Student: The target is a nuclear transport factor 2 family protein from an unclassified Marinobacter, possibly just one domain of it.

Target sequence: MTVHSFNGHDATTNQQLSLLQEFMNLFNTIQAKRIGPLDAVYHPDVKFQDPFVTIQTRPELARYLEAAYHNVLSCRFQFGDPVLSGNAAYLPWLMTVCHKRLRGGDPIVVEGVSYLRDCDGRIIWHRDYFDAGQLVYENIPVLGAVVRWLRRHAG

Starting binder, a 67-residue miniprotein: DSFMAFFFRELKALAKIALPKADDDPELKKLLKQAIDVIENGGDEDEAMEIAEKLLKAFEEREKEAQ

Computed backbone of the complex, before any changes:
Amino acid sequence: MTVHSFNGHDATTNQQLSLLQEFMNLFNTIQAKRIGPLDAVYHPDVKFQDPFVTIQTRPELARYLEAAYHNVLSCRFQFGDPVLSGNAAYLPWLMTVCHKRLRGGDPIVVEGVSYLRDCDGRIIWHRDYFDAGQLVYENIPVLGAVVRWLRRHAG
Amino acid sequence: DSFMAFFFRELKALAKIALPKADDDPELKKLLKQAIDVIENGGDEDEAMEIAEKLLKAFEEREKEAQ
Repeated sequence: MTVHSFNGHDATTNQQLSLLQEFMNLFNTIQAKRIGPLDAVYHPDVKFQDPFVTIQTRPELARYLEAAYHNVLSCRFQFGDPVLSGNAAYLPWLMTVCHKRLRGGDPIVVEGVSYLRDCDGRIIWHRDYFDAGQLVYENIPVLGAVVRWLRRHAG
Repeated sequence: DSFMAFFFRELKALAKIALPKADDDPELKKLLKQAIDVIENGGDEDEAMEIAEKLLKAFEEREKEAQ
């Protein structure tokens, strides 16, 4: 993560960067459906959203993430440089995931961005943007097959 | 898992679109109906994956014939 400043970072920016590091560490230490403690990273009242769902509160987010990683054999994130604006951060990433229901567990690469806002040193808003359609349609062959059949029977 | 729920929702939607176009293909029509039924009536993930695999094979066979 590279951030450049003529005068260095103020205390607020340094706290935000430290929070982002904890966020990145949390998601790169998830293994075998185990999610580390969220209370160091997430505000109790966090709202989370991805292309599939919207989740309210830290306990519900913990349950959602545990369920989401149920079929995951391995998952690694390569995080890019964040863009910071006020209490918000845009954190790009490349996720490499092996999912037992996808491509026989072969690695799948997903590009995305996390939009994060912090409050009291913890994330209170988290939205993931990625192409869910591309993820599903490119990696589950039956969906492509139906679409190609429909295109041949267009009418 | 929300990914699997999304996948089954998309498969059901596509199957419902395909169903009326398969009137001249009784075998495919039967598989499409089975997929919709399993997904709508709460069949477990394994049952839904089994019918999805049968559909894939059926579509692949027809794709080869069309080439």

What is the site like?

Tutor: It is largely helical. A mostly hydrophobic stretch of the target runs from Leu135 to Leu150, with Phe52, Tyr64 and His99 toward one end of the site and Arg101, Arg148 and Arg152 supplying positive charge. The binder meets it mainly with its first and third helices. Every structure and outcome here is computed, not measured.

Student: Would F3K with D46L make the binder better?

Tutor: Probably not; the prediction is far worse, and the starting design stays. The binder's Phe3 lies among the target's Phe52, His99, Leu102, Leu135, Val136 and Ile140, while its Asp46 forms a salt bridge with Arg101. The variant has no reliable placement on the target. Burying a lysine in that greasy pocket is a plausible cause, but the salt bridge is removed at the same time.

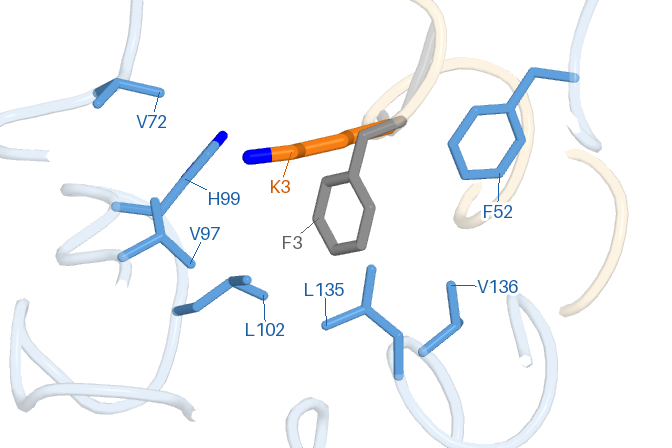
F3K laid onto the starting pose near Phe52, Leu102 and Leu135, with the old side chain gray, the new one orange and target residues blue. Only one of the repeated predictions is pictured each time, with dashes for its possible hydrogen bonds; the discussion ignores those that don't recur across predictions.

Student: Could E45K weaken the interaction with the target?

Tutor: Yes, it likely weakens it, so it is dropped. Glu45, in the binder's third helix, rests against the target's Arg101 and pairs with its charge. Lys45 finds no lasting partner, presumably because attraction has become repulsion. Elsewhere, the binder's Ser2 loses its packing against Phe52, and Glu10 its packing against Tyr137.

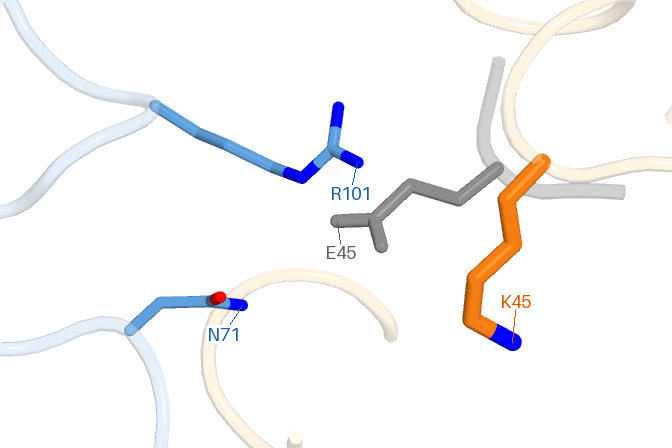
E45K with the target's Asn71 and Arg101.

Student: What is your best estimate: does A22V strengthen, weaken or preserve binding?

Tutor: Preserves it, by this estimate. Ala22 sits in the loop after the binder's first helix and touches the target's Trp149. Valine touches the same ring, so the extra bulk seems to fit without adding anything. Alanine stays.

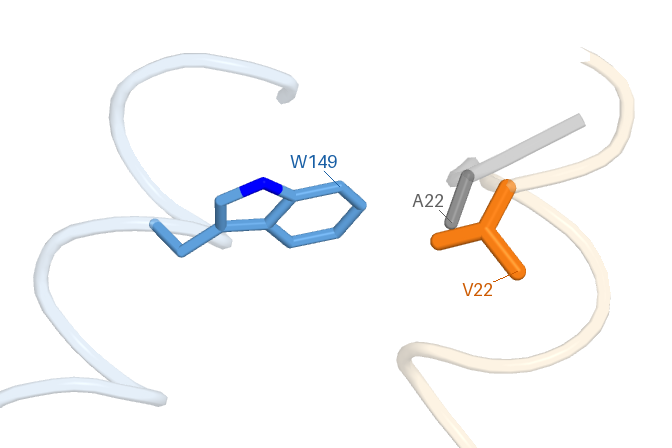
A22V beside the target's Trp149.

Student: True or false: compared with the best design so far, R62H changes binding very little.

Tutor: True, as predicted. Arg62, in the binder's third helix, only grazes the target's Trp149 and Arg152. Histidine settles against Trp149, but the binder's Leu14 loses its packing with Leu143, and Glu63 its packing with Arg148. Gains and losses may cancel, and the edit is not kept.

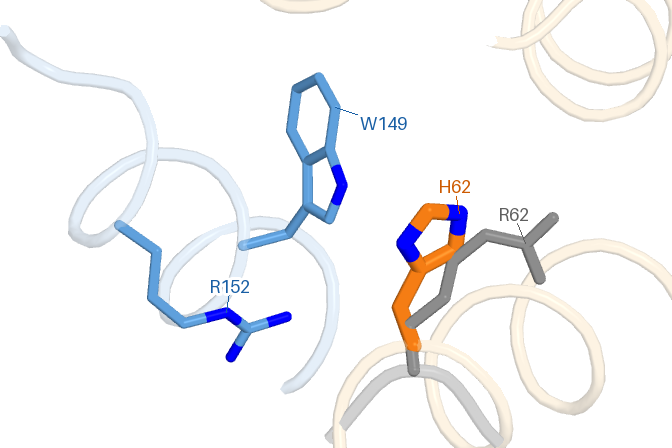
R62H near the target's Trp149 and Arg152.

Student: Does F59H reduce how well the binder holds onto the target?

Tutor: Yes, the predicted hold is greatly reduced. Phe59, also in the third helix, covers the target's Ala145, Val146 and Trp149. With histidine, no trustworthy bound arrangement emerges. Its smaller, more polar ring probably suits this nonpolar patch poorly, so phenylalanine stays.

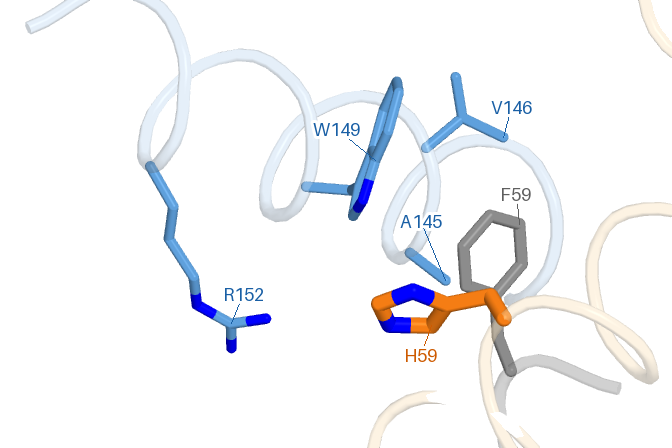
F59H with the target's Ala145, Val146, Trp149 and Arg152.

Student: Explain what S2P with K12R does to binding.

Tutor: The pair enhances predicted binding and becomes the best design so far. The binder's Ser2 touches the target's Phe52 and Tyr64 and hydrogen-bonds to the latter. Proline gives up that bond but keeps the packing and also reaches Ala68. Its rigid, nonpolar ring is often comfortable at the start of a helix, as here. Position 12 has no consistent target contact with either side chain, making proline the likelier contributor, though the edits are not separated.

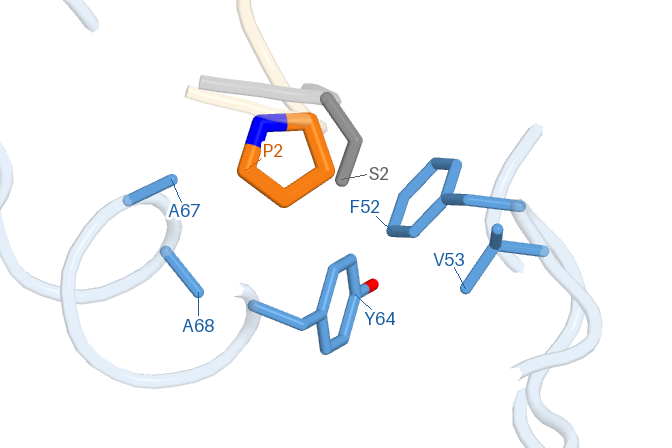
S2P among the target's Phe52, Tyr64 and Ala68.

Student: Would E45R with L56F improve on that?

Tutor: Probably not; it looks worse in the prediction, and neither is kept. The binder's Glu45 now hydrogen-bonds to the target's Asn71 as well as bridging to Arg101, and arginine loses both. Phe56 keeps leucine's contacts with Pro141 and Val142 and adds Ala145. The resemblance to E45K suggests the charge reversal is responsible, although phenylalanine may share the blame.

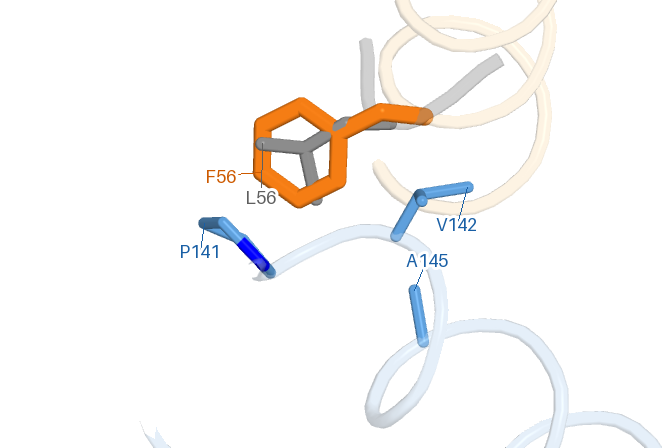
L56F against the target's Pro141, Val142 and Ala145.

Student: Could E10D with A52I weaken the interaction?

Tutor: Yes, the pair likely weakens it and is set aside. Glu10, in the binder's first helix, lies against the target's Tyr137 and hydrogen-bonds to it. Aspartate, a carbon shorter, hardly reaches Tyr137 or Leu143. In the third helix, Ile52 presses on the target's Val142, which alanine only brushes, and the binder's Ala18 and Leu55 gain contacts too. The lost hydrogen bond may outweigh all that packing, but neither edit appears alone.

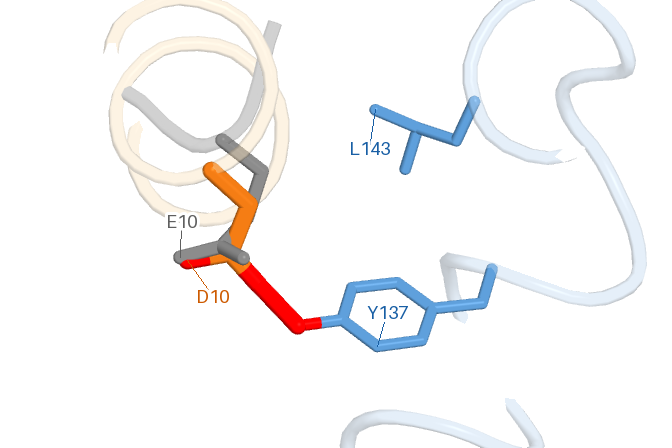
E10D near the target's Tyr137 and Leu143.

Student: What is your estimate for F6A with F59W: stronger, weaker or the same?

Tutor: Much weaker, by this estimate, so both are dropped. The binder's Phe6 spans the target's Phe52, Gly133 and Val136, whereas alanine touches only Phe52, probably leaving a gap. Trp59 retains phenylalanine's partners and adds Val142, though the binder's Glu63 slips off Arg152. The gap, the larger ring or both could be costly.

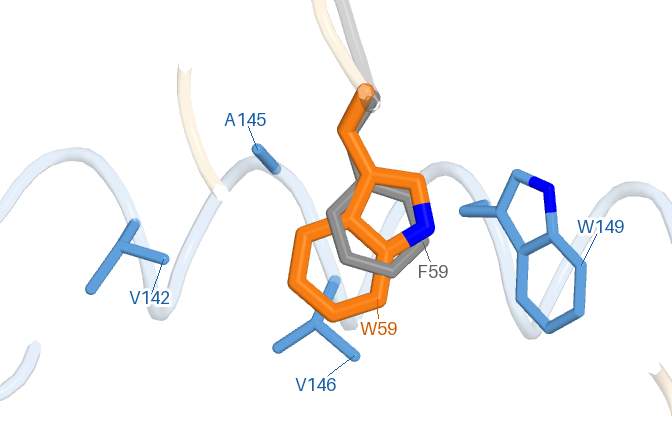
F59W with the target's Val142, Ala145, Val146 and Trp149.

Student: True or false: L56H makes little difference to binding.

Tutor: True, according to the model. Histidine sits against the target's Pro141 and Val142 just as leucine does. This third-helix position apparently tolerates polarity better than position 59, perhaps because it is more exposed. With no gain, leucine stays.

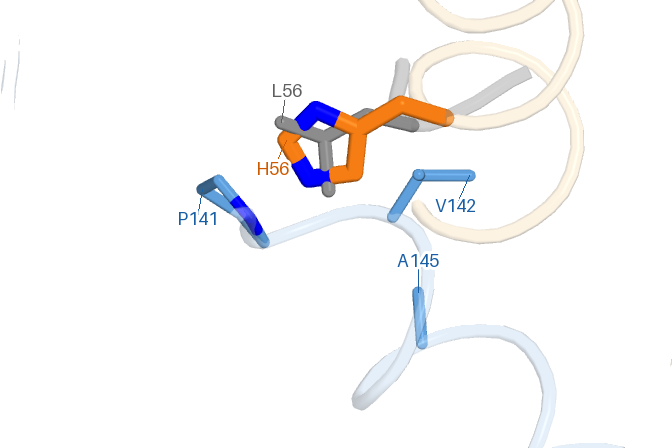
L56H beside the target's Pro141, Val142 and Ala145.

Student: Does P2K with L56M loosen the binder's hold?

Tutor: Yes, the computed hold is far weaker, and the pair is discarded. Lys2 touches the target's Val53 and Tyr64 but abandons Phe52 and Ala68. Met56 keeps leucine's partners, and the binder's Phe3 even gains contacts. Since position 56 accepts histidine, I suspect mainly the swap of a compact proline for a long, charged chain.

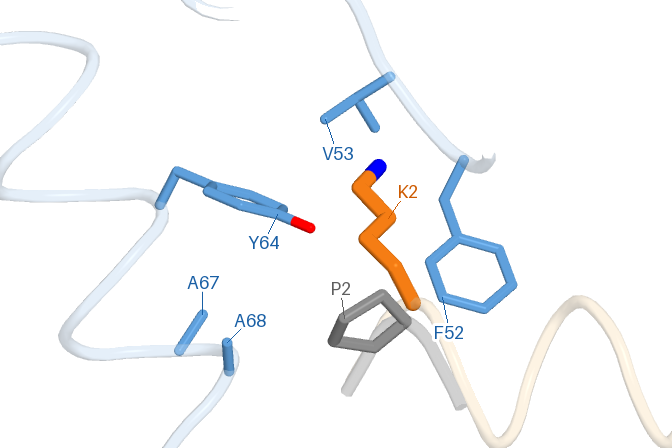
P2K near the target's Phe52, Val53, Tyr64 and Ala68.

Student: Explain the effect of G42D with A48I.

Tutor: Together they enhance predicted binding, giving a new best design so far. Neither position engages the target consistently, before or after: 42 is in a binder loop and 48 in the third helix. The binder's Glu10 gains packing against Leu143, but the contacts do not really explain the improvement. The edits might steady the binder's own fold.

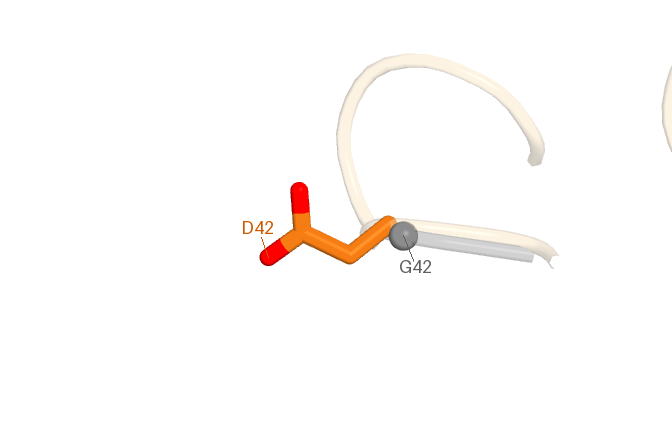
G42D, with no target residue close enough to be drawn.

Student: Would F3I make the binder better?

Tutor: Probably, yes; it is predicted to improve and is carried forward with the edits already kept. At this stage the binder's Phe3 contacts the target's Phe52 and Leu135. Isoleucine keeps both and adds Leu102, although the binder's Glu10 and Leu14 lose their packing with Leu143. A smaller, branched hydrophobic side chain seems to fit this pocket more comfortably than a flat ring.

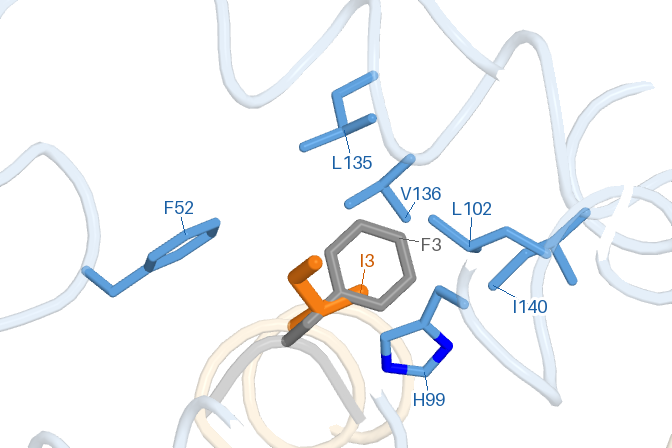
F3I among the target's Phe52, Leu102 and Leu135.

Student: Could D46Y with E63W weaken the interaction?

Tutor: Unlikely; it should stay similar, and the pair is not adopted. Both third-helix edits remove salt bridges: Tyr46 scarcely meets the target's Arg101, and Trp63 lies against Arg148 and Arg152 without glutamate's charge. The binder's Lys21 gains a hydrogen bond to the backbone of His153, while Ile3 loses Leu135. Either those bridges matter little or new interactions compensate, since aromatic rings can pair well with arginine.

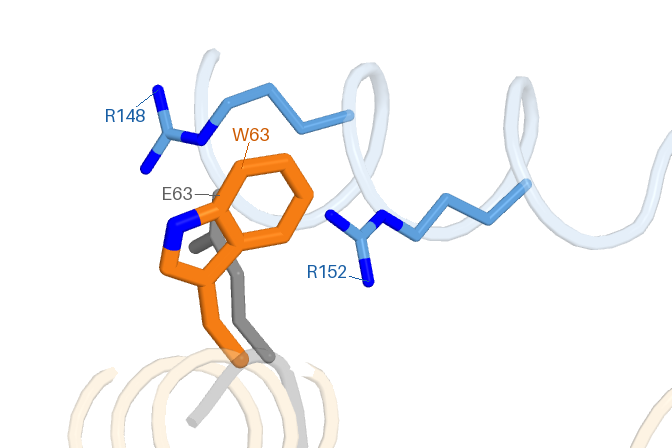
E63W beside the target's Arg148 and Arg152.

Student: By your best estimate, does P2V strengthen, weaken or preserve binding?

Tutor: Weakens it greatly, by this estimate, so proline stays. Valine still touches the target's Phe52 and Tyr64 but misses Ala68, while the binder's Ala18 picks up Leu150. That small shift hardly explains so large a drop. Being nonpolar seems insufficient here; proline's shape and backbone restraint may be what count.

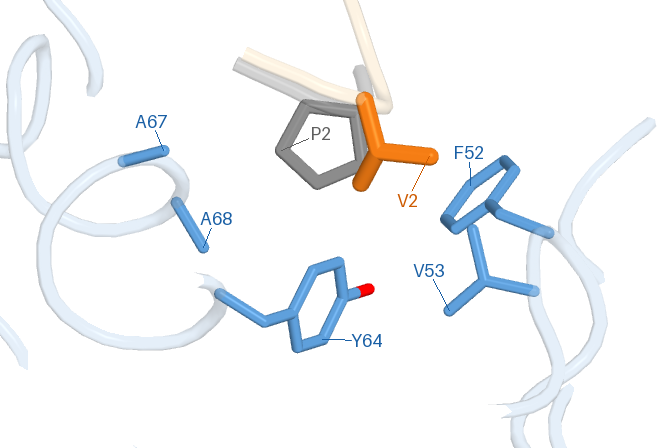
P2V near the target's Phe52, Tyr64 and Ala68.

Student: True or false: I3W changes binding very little.

Tutor: False; predicted binding deteriorates sharply, and isoleucine stays. Tryptophan keeps the target's Phe52, Leu102 and Leu135 and also reaches Met95 and His99, with further gains along the binder's first helix. More contact need not mean a better fit. The order of isoleucine, then phenylalanine, then tryptophan suggests a pocket with limited room.

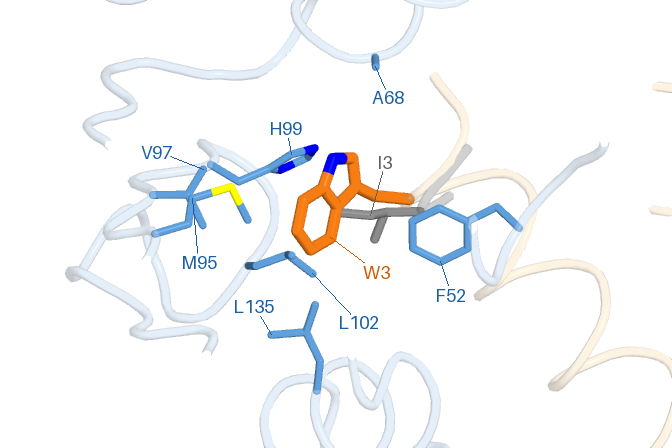
I3W among the target's Phe52, Met95, His99, Leu102 and Leu135.

Student: Which design comes out best overall?

Tutor: The one carrying S2P, F3I, K12R, G42D and A48I. It is predicted to be far better than the start, with a confidently modelled interface.

Final sequence: DPIMAFFFRELRALAKIALPKADDDPELKKLLKQAIDVIENDGDEDEIMEIAEKLLKAFEEREKEAQ

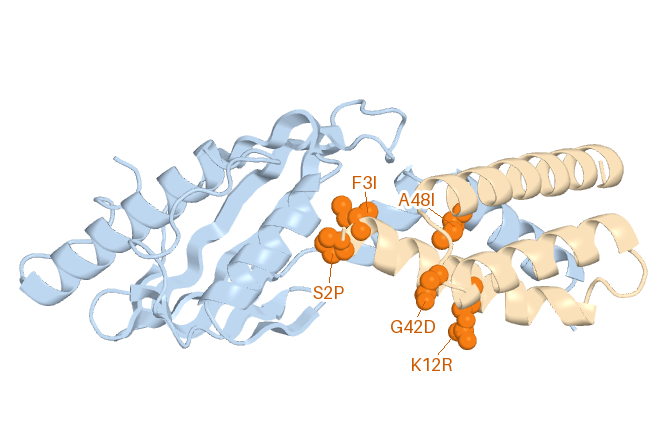
The final complex, with the target pale blue, the binder pale orange and side chains that differ from the start as orange spheres.

Student: So what does this target want from a binder?

Tutor: The predictions favor a well-fitted hydrophobic face. In the binder's first helix, that means proline at 2 against the target's Phe52, Tyr64 and Ala68, isoleucine at 3 near Leu102 and Leu135, and probably a large nonpolar side chain at 6. Phe7, Leu11 and Leu14 continue the face, though they are never varied. In the third helix, phenylalanine is favored at 59, against Val146 and Trp149.

Among polar contacts, the predictions favor glutamate at 45 facing Arg101 and, less certainly, glutamate at 10 reaching Tyr137. Positions 22, 56 and 62 accept some change, as do 46 and 63 together, while Asp42 with Ile48 appears to help indirectly. They disfavor positive charge at 45, histidine at 59, valine at 2, tryptophan at 3 and probably lysine at either 2 or 3.